Student: The target is the transcriptional regulatory protein AfsQ1 from Rhodobacterales, possibly just one domain: MHDETNKPGAGGSLSVFVVEDEFLIAMDVEMMLEQNGHAVIATAPSVENALRLLEEARPDVALLDMNLRGELVFPVAERLRSLNIPFVLASAYGTVDFEGGEAVADAENIGKPINERRLLDALRRAVGQG

The starting design is a 78-residue minibinder: MTAAEQLALFSPRDQALILRIFRRKAEAERRRAGRRGPSPRFVRRYERHLRRFQAYLRETGKESLADITPEEGLALTA

Computed backbone of the complex, before any changes:
Amino acid sequence: MHDETNKPGAGGSLSVFVVEDEFLIAMDVEMMLEQNGHAVIATAPSVENALRLLEEARPDVALLDMNLRGELVFPVAERLRSLNIPFVLASAYGTVDFEGGEAVADAENIGKPINERRLLDALRRAVGQG
Amino acid sequence: MTAAEQLALFSPRDQALILRIFRRKAEAERRRAGRRGPSPRFVRRYERHLRRFQAYLRETGKESLADITPEEGLALTA
């Protein structure tokens, strides 16, 4: 079966919230998602910024960097869970048991450096499209 | 110094990210402009950004672009 290629706004397009504090990684992820038909509705460089943006934003899915300049992303993960917004982790380390890590225990970790196919597939799995 | 030689001065991690970003930007420009490769103006902007990044790492003593904030990065590419 040979379906039409994905187009912006056609089935499979996701609105994505990105939490990432490194400039080049944030830029790479934004371009990666946009070139694959998804919309990045916000990029937050800190826990504080992310929580503020989530007061209004309701993305389909989030991508969370585990470590934001020494601050762990757990409060953002807790907020996303309370909002029933699925998320994917990007961490250079495996999902080891961090204290307070229950908020991210069930989230898929795609690792770093971020692989495009793994990211796209993980986002679909998180929203139940996998 | 060529762009390739200048790119080689960055860490292998930074080189990989820079190349991925460049390729994505070049592909986007190619789609907008038809079948041509990136314009000379696009390439000159890329080379200018590499020089600014390298100079900033030397000035600040940072070893990798992983150590710069999004605010710092935006200022260097402005």
């Amino acid at each position: 079966m040979h379906d039409e290629t994905n187009k912006p706004g056609a089935g499979g397009s996701l609105s994505v919230f990105v939490v990432e504090d490194e400039f080049l990684i944030a830029m790479d992820v934004e371009m990666m998602l946009e070139q694959n038909g998804h919309a990045v509705i916000a990029t937050a460089p800190s826990v504080e910024n992310a929580l503020r943006l989530l007061e209004e934003a309701r993305p389909d899915v989030a991508l969370l960097d585990m470590n934001l300049r020494g601050e762990l992303v757990f409060p953002v993960a807790e907020r996303l869970r309370s909002l029933n917004i699925p998320f994917v982790l990007a961490s250079a380390y495996g999902t080891v048991d961090f204290e307070g890590g229950e908020a991210v225990a069930d989230a898929e970790n795609i690792g770093k450096p971020i692989n495009e196919r793994r990211l796209l597939d993980a986002l679909r799995r998180a929203v139940g499209q996998g | 110094m060529t762009a390739a030689e200048q790119l080689a001065l960055f860490s292998p991690r930074d080189q990989a990210l820079i190349l991925r970003i460049f390729r994505r930007k070049a592909e986007a420009e190619r789609r907008r402009a038809g079948r041509r490769g990136p314009s000379p103006r696009f390439v000159r902007r890329y080379e200018r950004h590499l020089r600014r990044f390298q100079a900033y790492l030397r000035e600040t003593g940072k070893e990798s672009l992983a150590d710069i904030t999004p605010e710092e990065g935006l200022a260097l590419t402005a």

How does it sit?

Tutor: All structures and binding outcomes here are predicted, not measured. The binder's second helix lays L17 and I21 against target L24, while its R13, R20 and R24 pair with target acids. Binder F53, I68 and P70 gather around target F23.

Student: The first round brings K25F and F42S. Binder K25 rests on target M31, while F42 has no stable contact. I need a binder at least as good as the start. Does this clear that bar?

Tutor: No, it is predicted to fall short, so the start remains the working design. No reliable pose emerges to explain why.

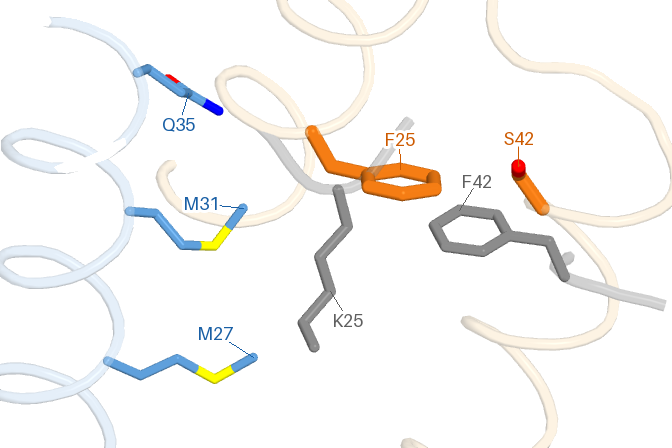
K25F and F42S with target M27, M31 and Q35; old side chains are gray, new ones orange and target residues blue. The close-ups each come from a single predicted structure, whose polar contacts are dashed; the text follows the consensus of the predictions, so the two can differ.

Student: Binder R20 forms a salt bridge with target D28 and a hydrogen bond to the target's I114 backbone; loop residue L65 touches target L24. Would I regret ordering R20M with L65W?

Tutor: Probably; predicted binding gets far worse, with no convincing placement. Methionine cannot replace arginine's polar bonds, though the bulky tryptophan may also interfere.

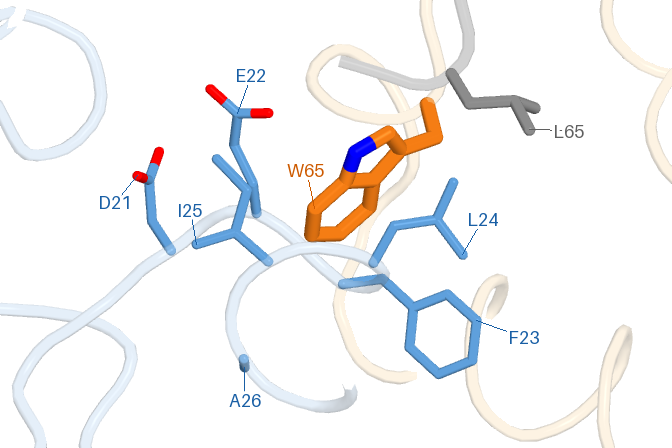
L65W overlaid on the earlier pose, near target F23, L24 and I25.

Student: Binder P70, in helix 4, touches target D21 and F23; R52 has no lasting contact. How do R52K and P70W compare with the working design?

Tutor: They probably outperform it in predicted binding, and both carry forward. W70 spreads across target F23, A26, T43 and P45, and binder A66 gains a backbone hydrogen bond with target R69. K52 stays unengaged, so the broad ring is the likelier cause, though neither mutation is tested alone.

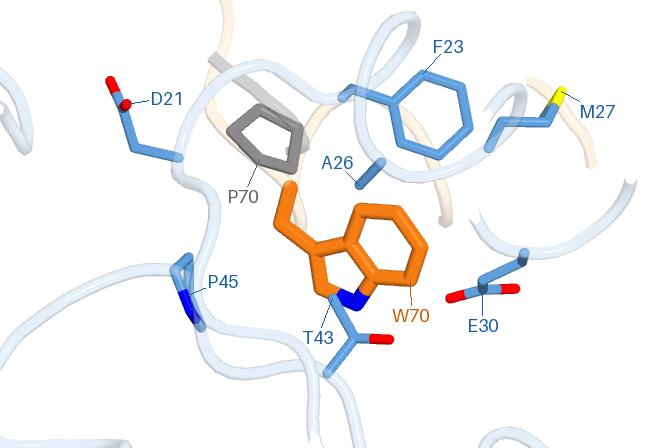
P70W with target F23, A26, T43 and P45.

Student: Binder I18 now grazes target L24. Binder R24 pairs with target D28 and E116, lies against M31 and M32, and hydrogen-bonds to Q35. Is the binder improved by I18H and R24A?

Tutor: It appears not; modelled binding worsens greatly, and the pose is uncertain. Alanine has neither the charge nor the reach for that network, which plausibly explains much of the loss.

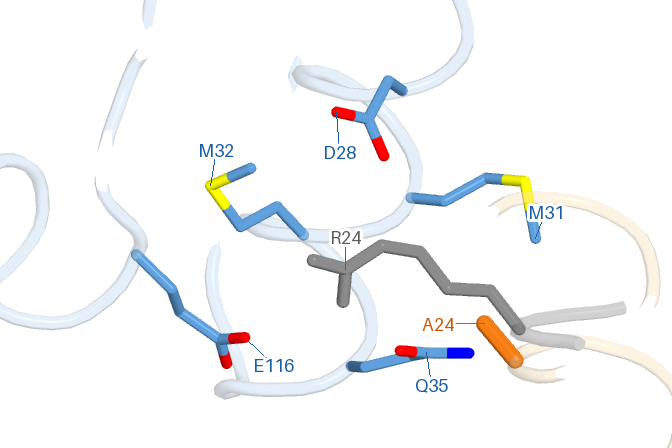
R24A overlaid on the earlier pose, with target D28, M31, M32, Q35 and E116.

Student: What verdict would you give W70P with G73V? Binder W70 covers the target's F23 patch, and G73 just brushes that ring.

Tutor: Unfavourable; predicted binding drops steeply, leaving no trustworthy pose. Giving up tryptophan's broad surface probably hurts, but valine's share is unknown.

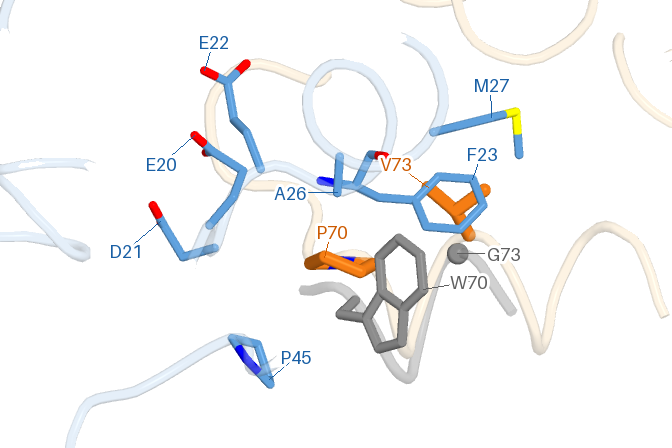
W70P and G73V overlaid on the earlier pose, near target F23, A26 and P45.

Student: R20E changes the binder arginine holding target D28 and I114, and T69Y a loop residue skimming target D21, F23 and R69. Does the pair at least match the working design?

Tutor: No, it falls far short in the prediction, without a settled pose. Glutamate would put a negative charge beside target D28, so repulsion is a reasonable guess.

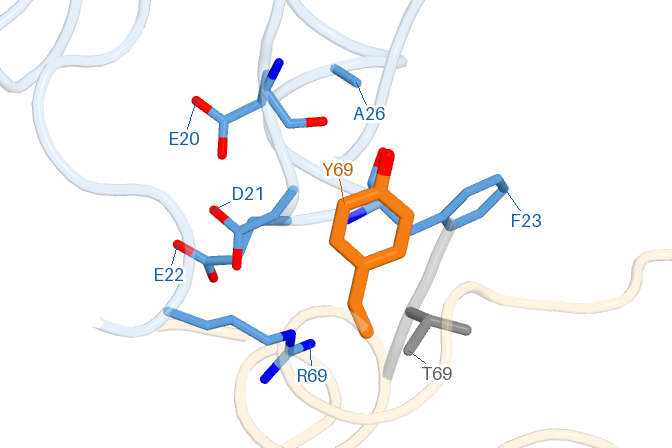
T69Y overlaid on the earlier pose, near target D21, F23 and R69.

Student: Binder R13 makes a salt bridge with target E22, while F53 currently has no firm contact. Is R13K with F53L an order I'd regret?

Tutor: Probably; computed binding gets worse. K13 loses the bridge, perhaps because lysine is shorter, and L53 only grazes target F23. Binder I18 gains packing against target L24, but binder L17 and L74 lose theirs against target D28 and F23, respectively.

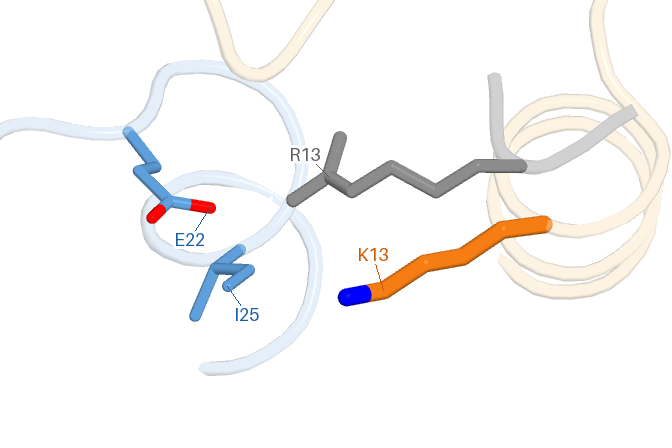
R13K with target E22 and I25.

Student: Evaluate R20V with A28L against the working design. Binder R20 holds target D28 and I114, and binder A28 lightly touches target Q35.

Tutor: The prediction is that it probably underperforms. V20 scarcely reaches target D28, L28 still only skims target Q35, and binder R24 loses a hydrogen bond there. Binder I21 picks up target M31, apparently too little to offset the missing polar bonds.

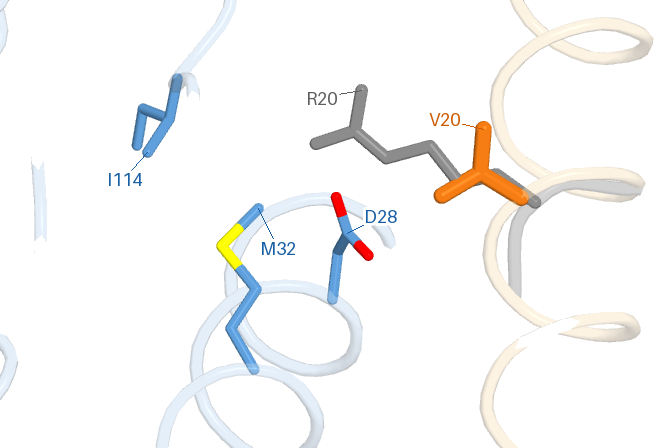
R20V with target D28, M32 and I114.

Student: Neither Y56, in the binder's third helix, nor S64, in its loop, steadily contacts the target. Do Y56F and S64A improve the binder?

Tutor: It appears so from the prediction, and both join the working design. Neither new residue engages the target, but binder I21 trades target M27 for M31, and binder F53 meets target L24. The binder may settle differently; the contacts give no clear explanation.

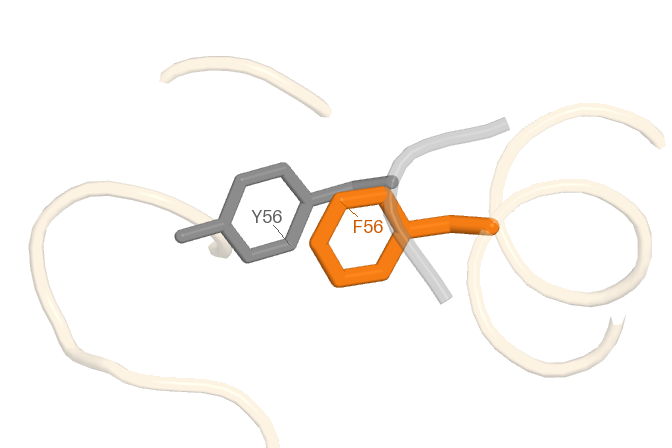
Y56F, with no target residue close enough to draw.

Student: What is your verdict on R20D with I21V? Binder R20 still holds target D28 and I114, while I21 lies against target L24, D28 and M31.

Tutor: Unfavourable; expected binding falls sharply, and no dependable pose appears. Aspartate probably repels target D28, and the smaller valine may leave a gap.

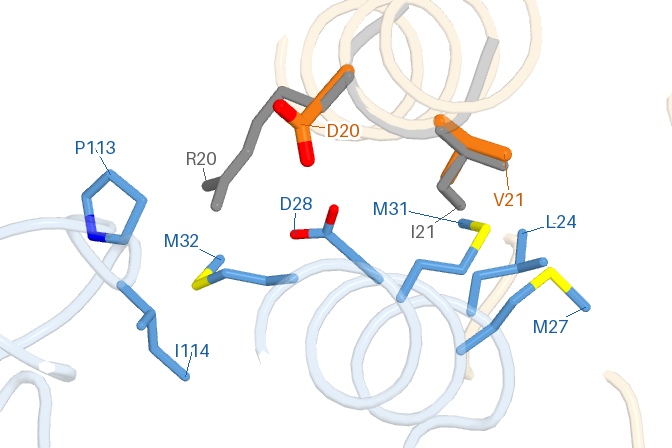
I21V and R20D overlaid on the earlier pose, near target L24, D28, M31 and I114.

Student: Binder G73 and T77 both brush target F23, and T77 also grazes target M27. Is G73L with T77V at least as good as the working design?

Tutor: No, it is predicted to fall far short, and its placement is unclear. Branched side chains may fit poorly here, but such faint original contacts explain little.

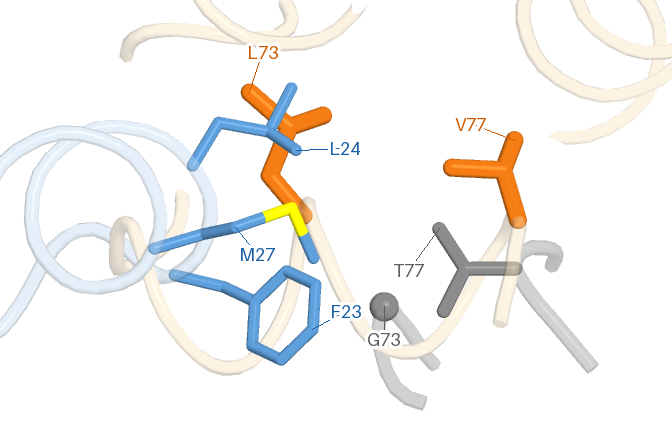
T77V and G73L overlaid on the earlier pose, with target F23, L24 and M27.

Student: Binder L17 sits against target L24 and I25, and binder L74 against target F23. Would I be sorry to order L17H with L74M?

Tutor: Probably; modelled binding is much worse, with no credible pose. Polar histidine seems a poor partner for that greasy patch, although L74M could contribute.

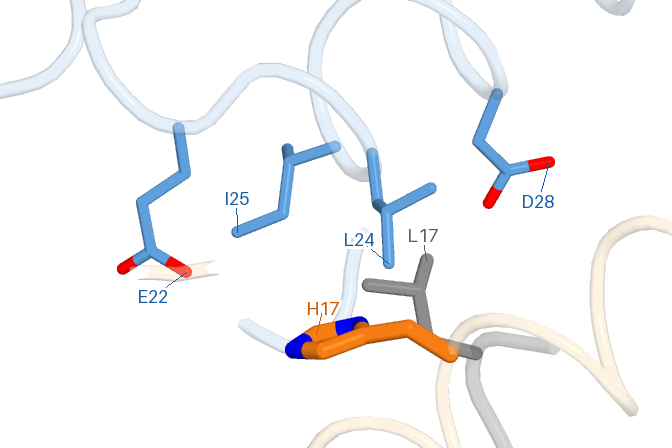
L17H with target E22, L24, I25 and D28.

Student: Binder K25 leans on target M31; binder A66 touches target E22 and has its backbone bond with target R69. How do K25R and A66Q measure up?

Tutor: They probably underperform the working design, going by the prediction. Both keep their packing partners, but the backbone bond disappears, as does binder I21's contact with target M31. Those losses may account for the decline.

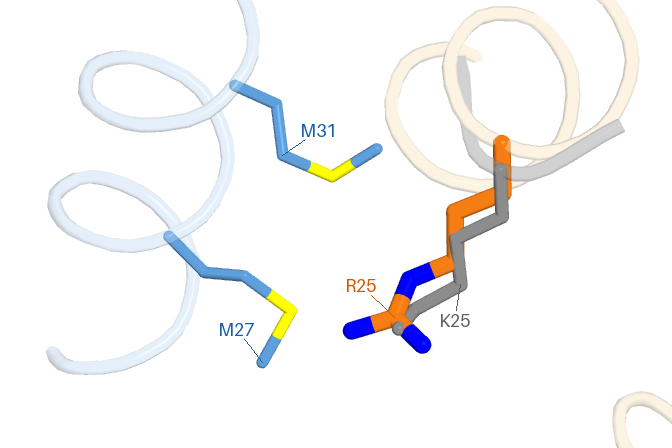
K25R with target M27 and M31.

Student: Binder A66 meets target E22 and R69, while G73 hardly reaches target F23. Is the design improved by A66R with G73M?

Tutor: It appears so, by a large predicted margin, and both are kept. R66 retains alanine's contacts, M73 nestles against target F23 and L24, and binder W70 adds target D21 and E22, though binder F53 loosens from target L24. Flexible, unbranched methionine may fit where valine and leucine perhaps cannot, and arginine may suit the acidic surroundings. The credit cannot be divided.

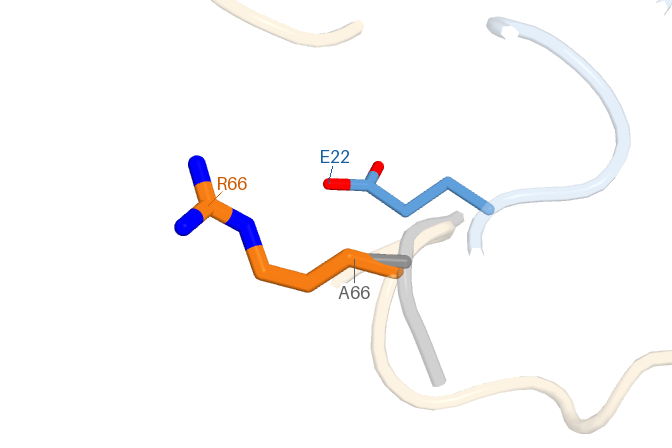
A66R with target E22.

Student: Binder K25 rests on target M31, and F53 now only grazes target L24. What verdict do K25F and F53L get?

Tutor: Unfavourable; computed binding goes down. F25 touches target M27 and M31, binder R24 adds packing against target D28, and L53 has no stable contact. These contacts don't explain the drop.

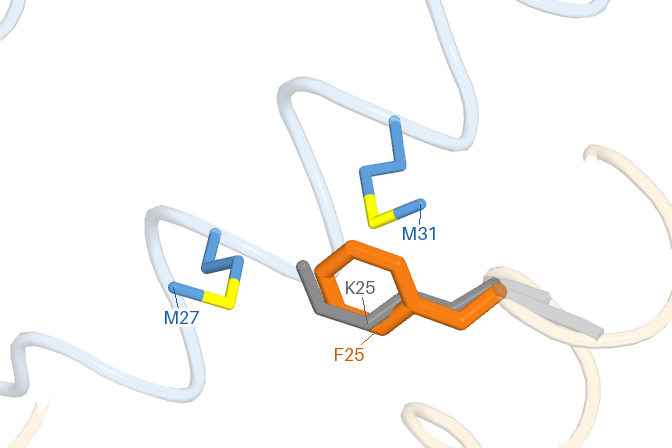
K25F with target M27 and M31.

Student: Binder L17 covers target L24 and I25, and binder L65 also meets target L24. Does L17M with L65V clear the working design's bar?

Tutor: No, predicted binding falls far short. Both still touch target L24, but M17 loses target I25. Binder R24 loses its backbone bond with target Q35, while binder I21 gains target M27. Leucine's shape may matter at either position.

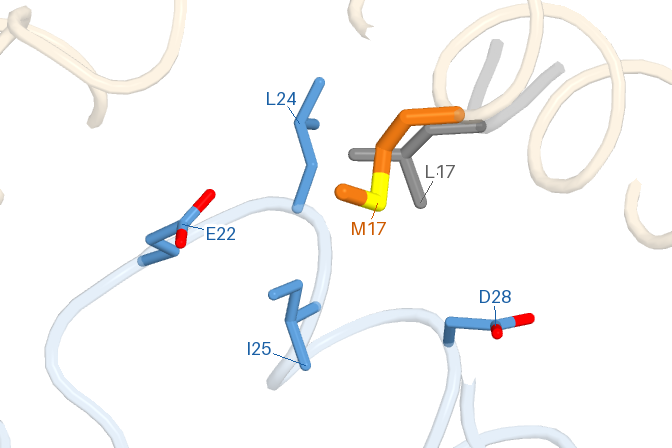
L17M with target E22, L24, I25 and D28.

Student: Which design is best overall?

Tutor: The one carrying R52K, Y56F, S64A, A66R, P70W and G73M, predicted to bind far better than the start, with a confidently modelled interface: MTAAEQLALFSPRDQALILRIFRRKAEAERRRAGRRGPSPRFVRRYERHLRKFQAFLRETGKEALRDITWEEMLALTA

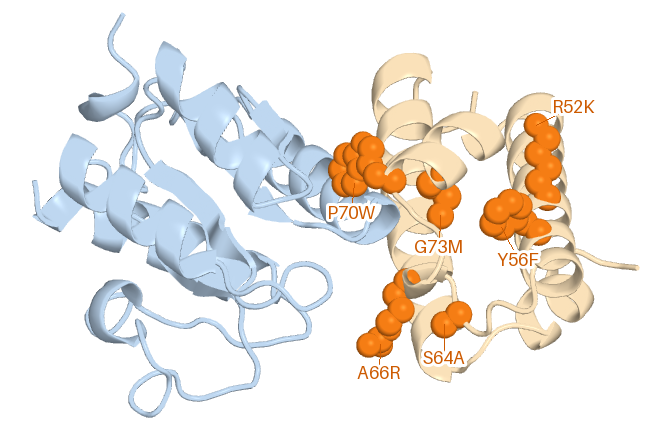
The final complex, target pale blue and binder pale orange, with side chains that differ from the start as orange spheres.

Student: What does this target want from a binder?

Tutor: The predictions favor arginines at binder positions 13, 20 and 24, facing target E22, D28 and E116. They also favor nonpolar cover for target F23, L24 and I25: leucines at binder 17, 65 and 74, isoleucine at 21, a broad tryptophan at 70 and a flexible methionine at 73. Binder K25 rests on target M31, while loop residues R66 and I68 make backbone bonds with target R69.

They argue against replacing the three helix arginines, particularly with an acid at binder 20, and against histidine or methionine at 17, larger residues at 25 and branched ones at 73. Since every round pairs two mutations, each single-position preference remains an inference.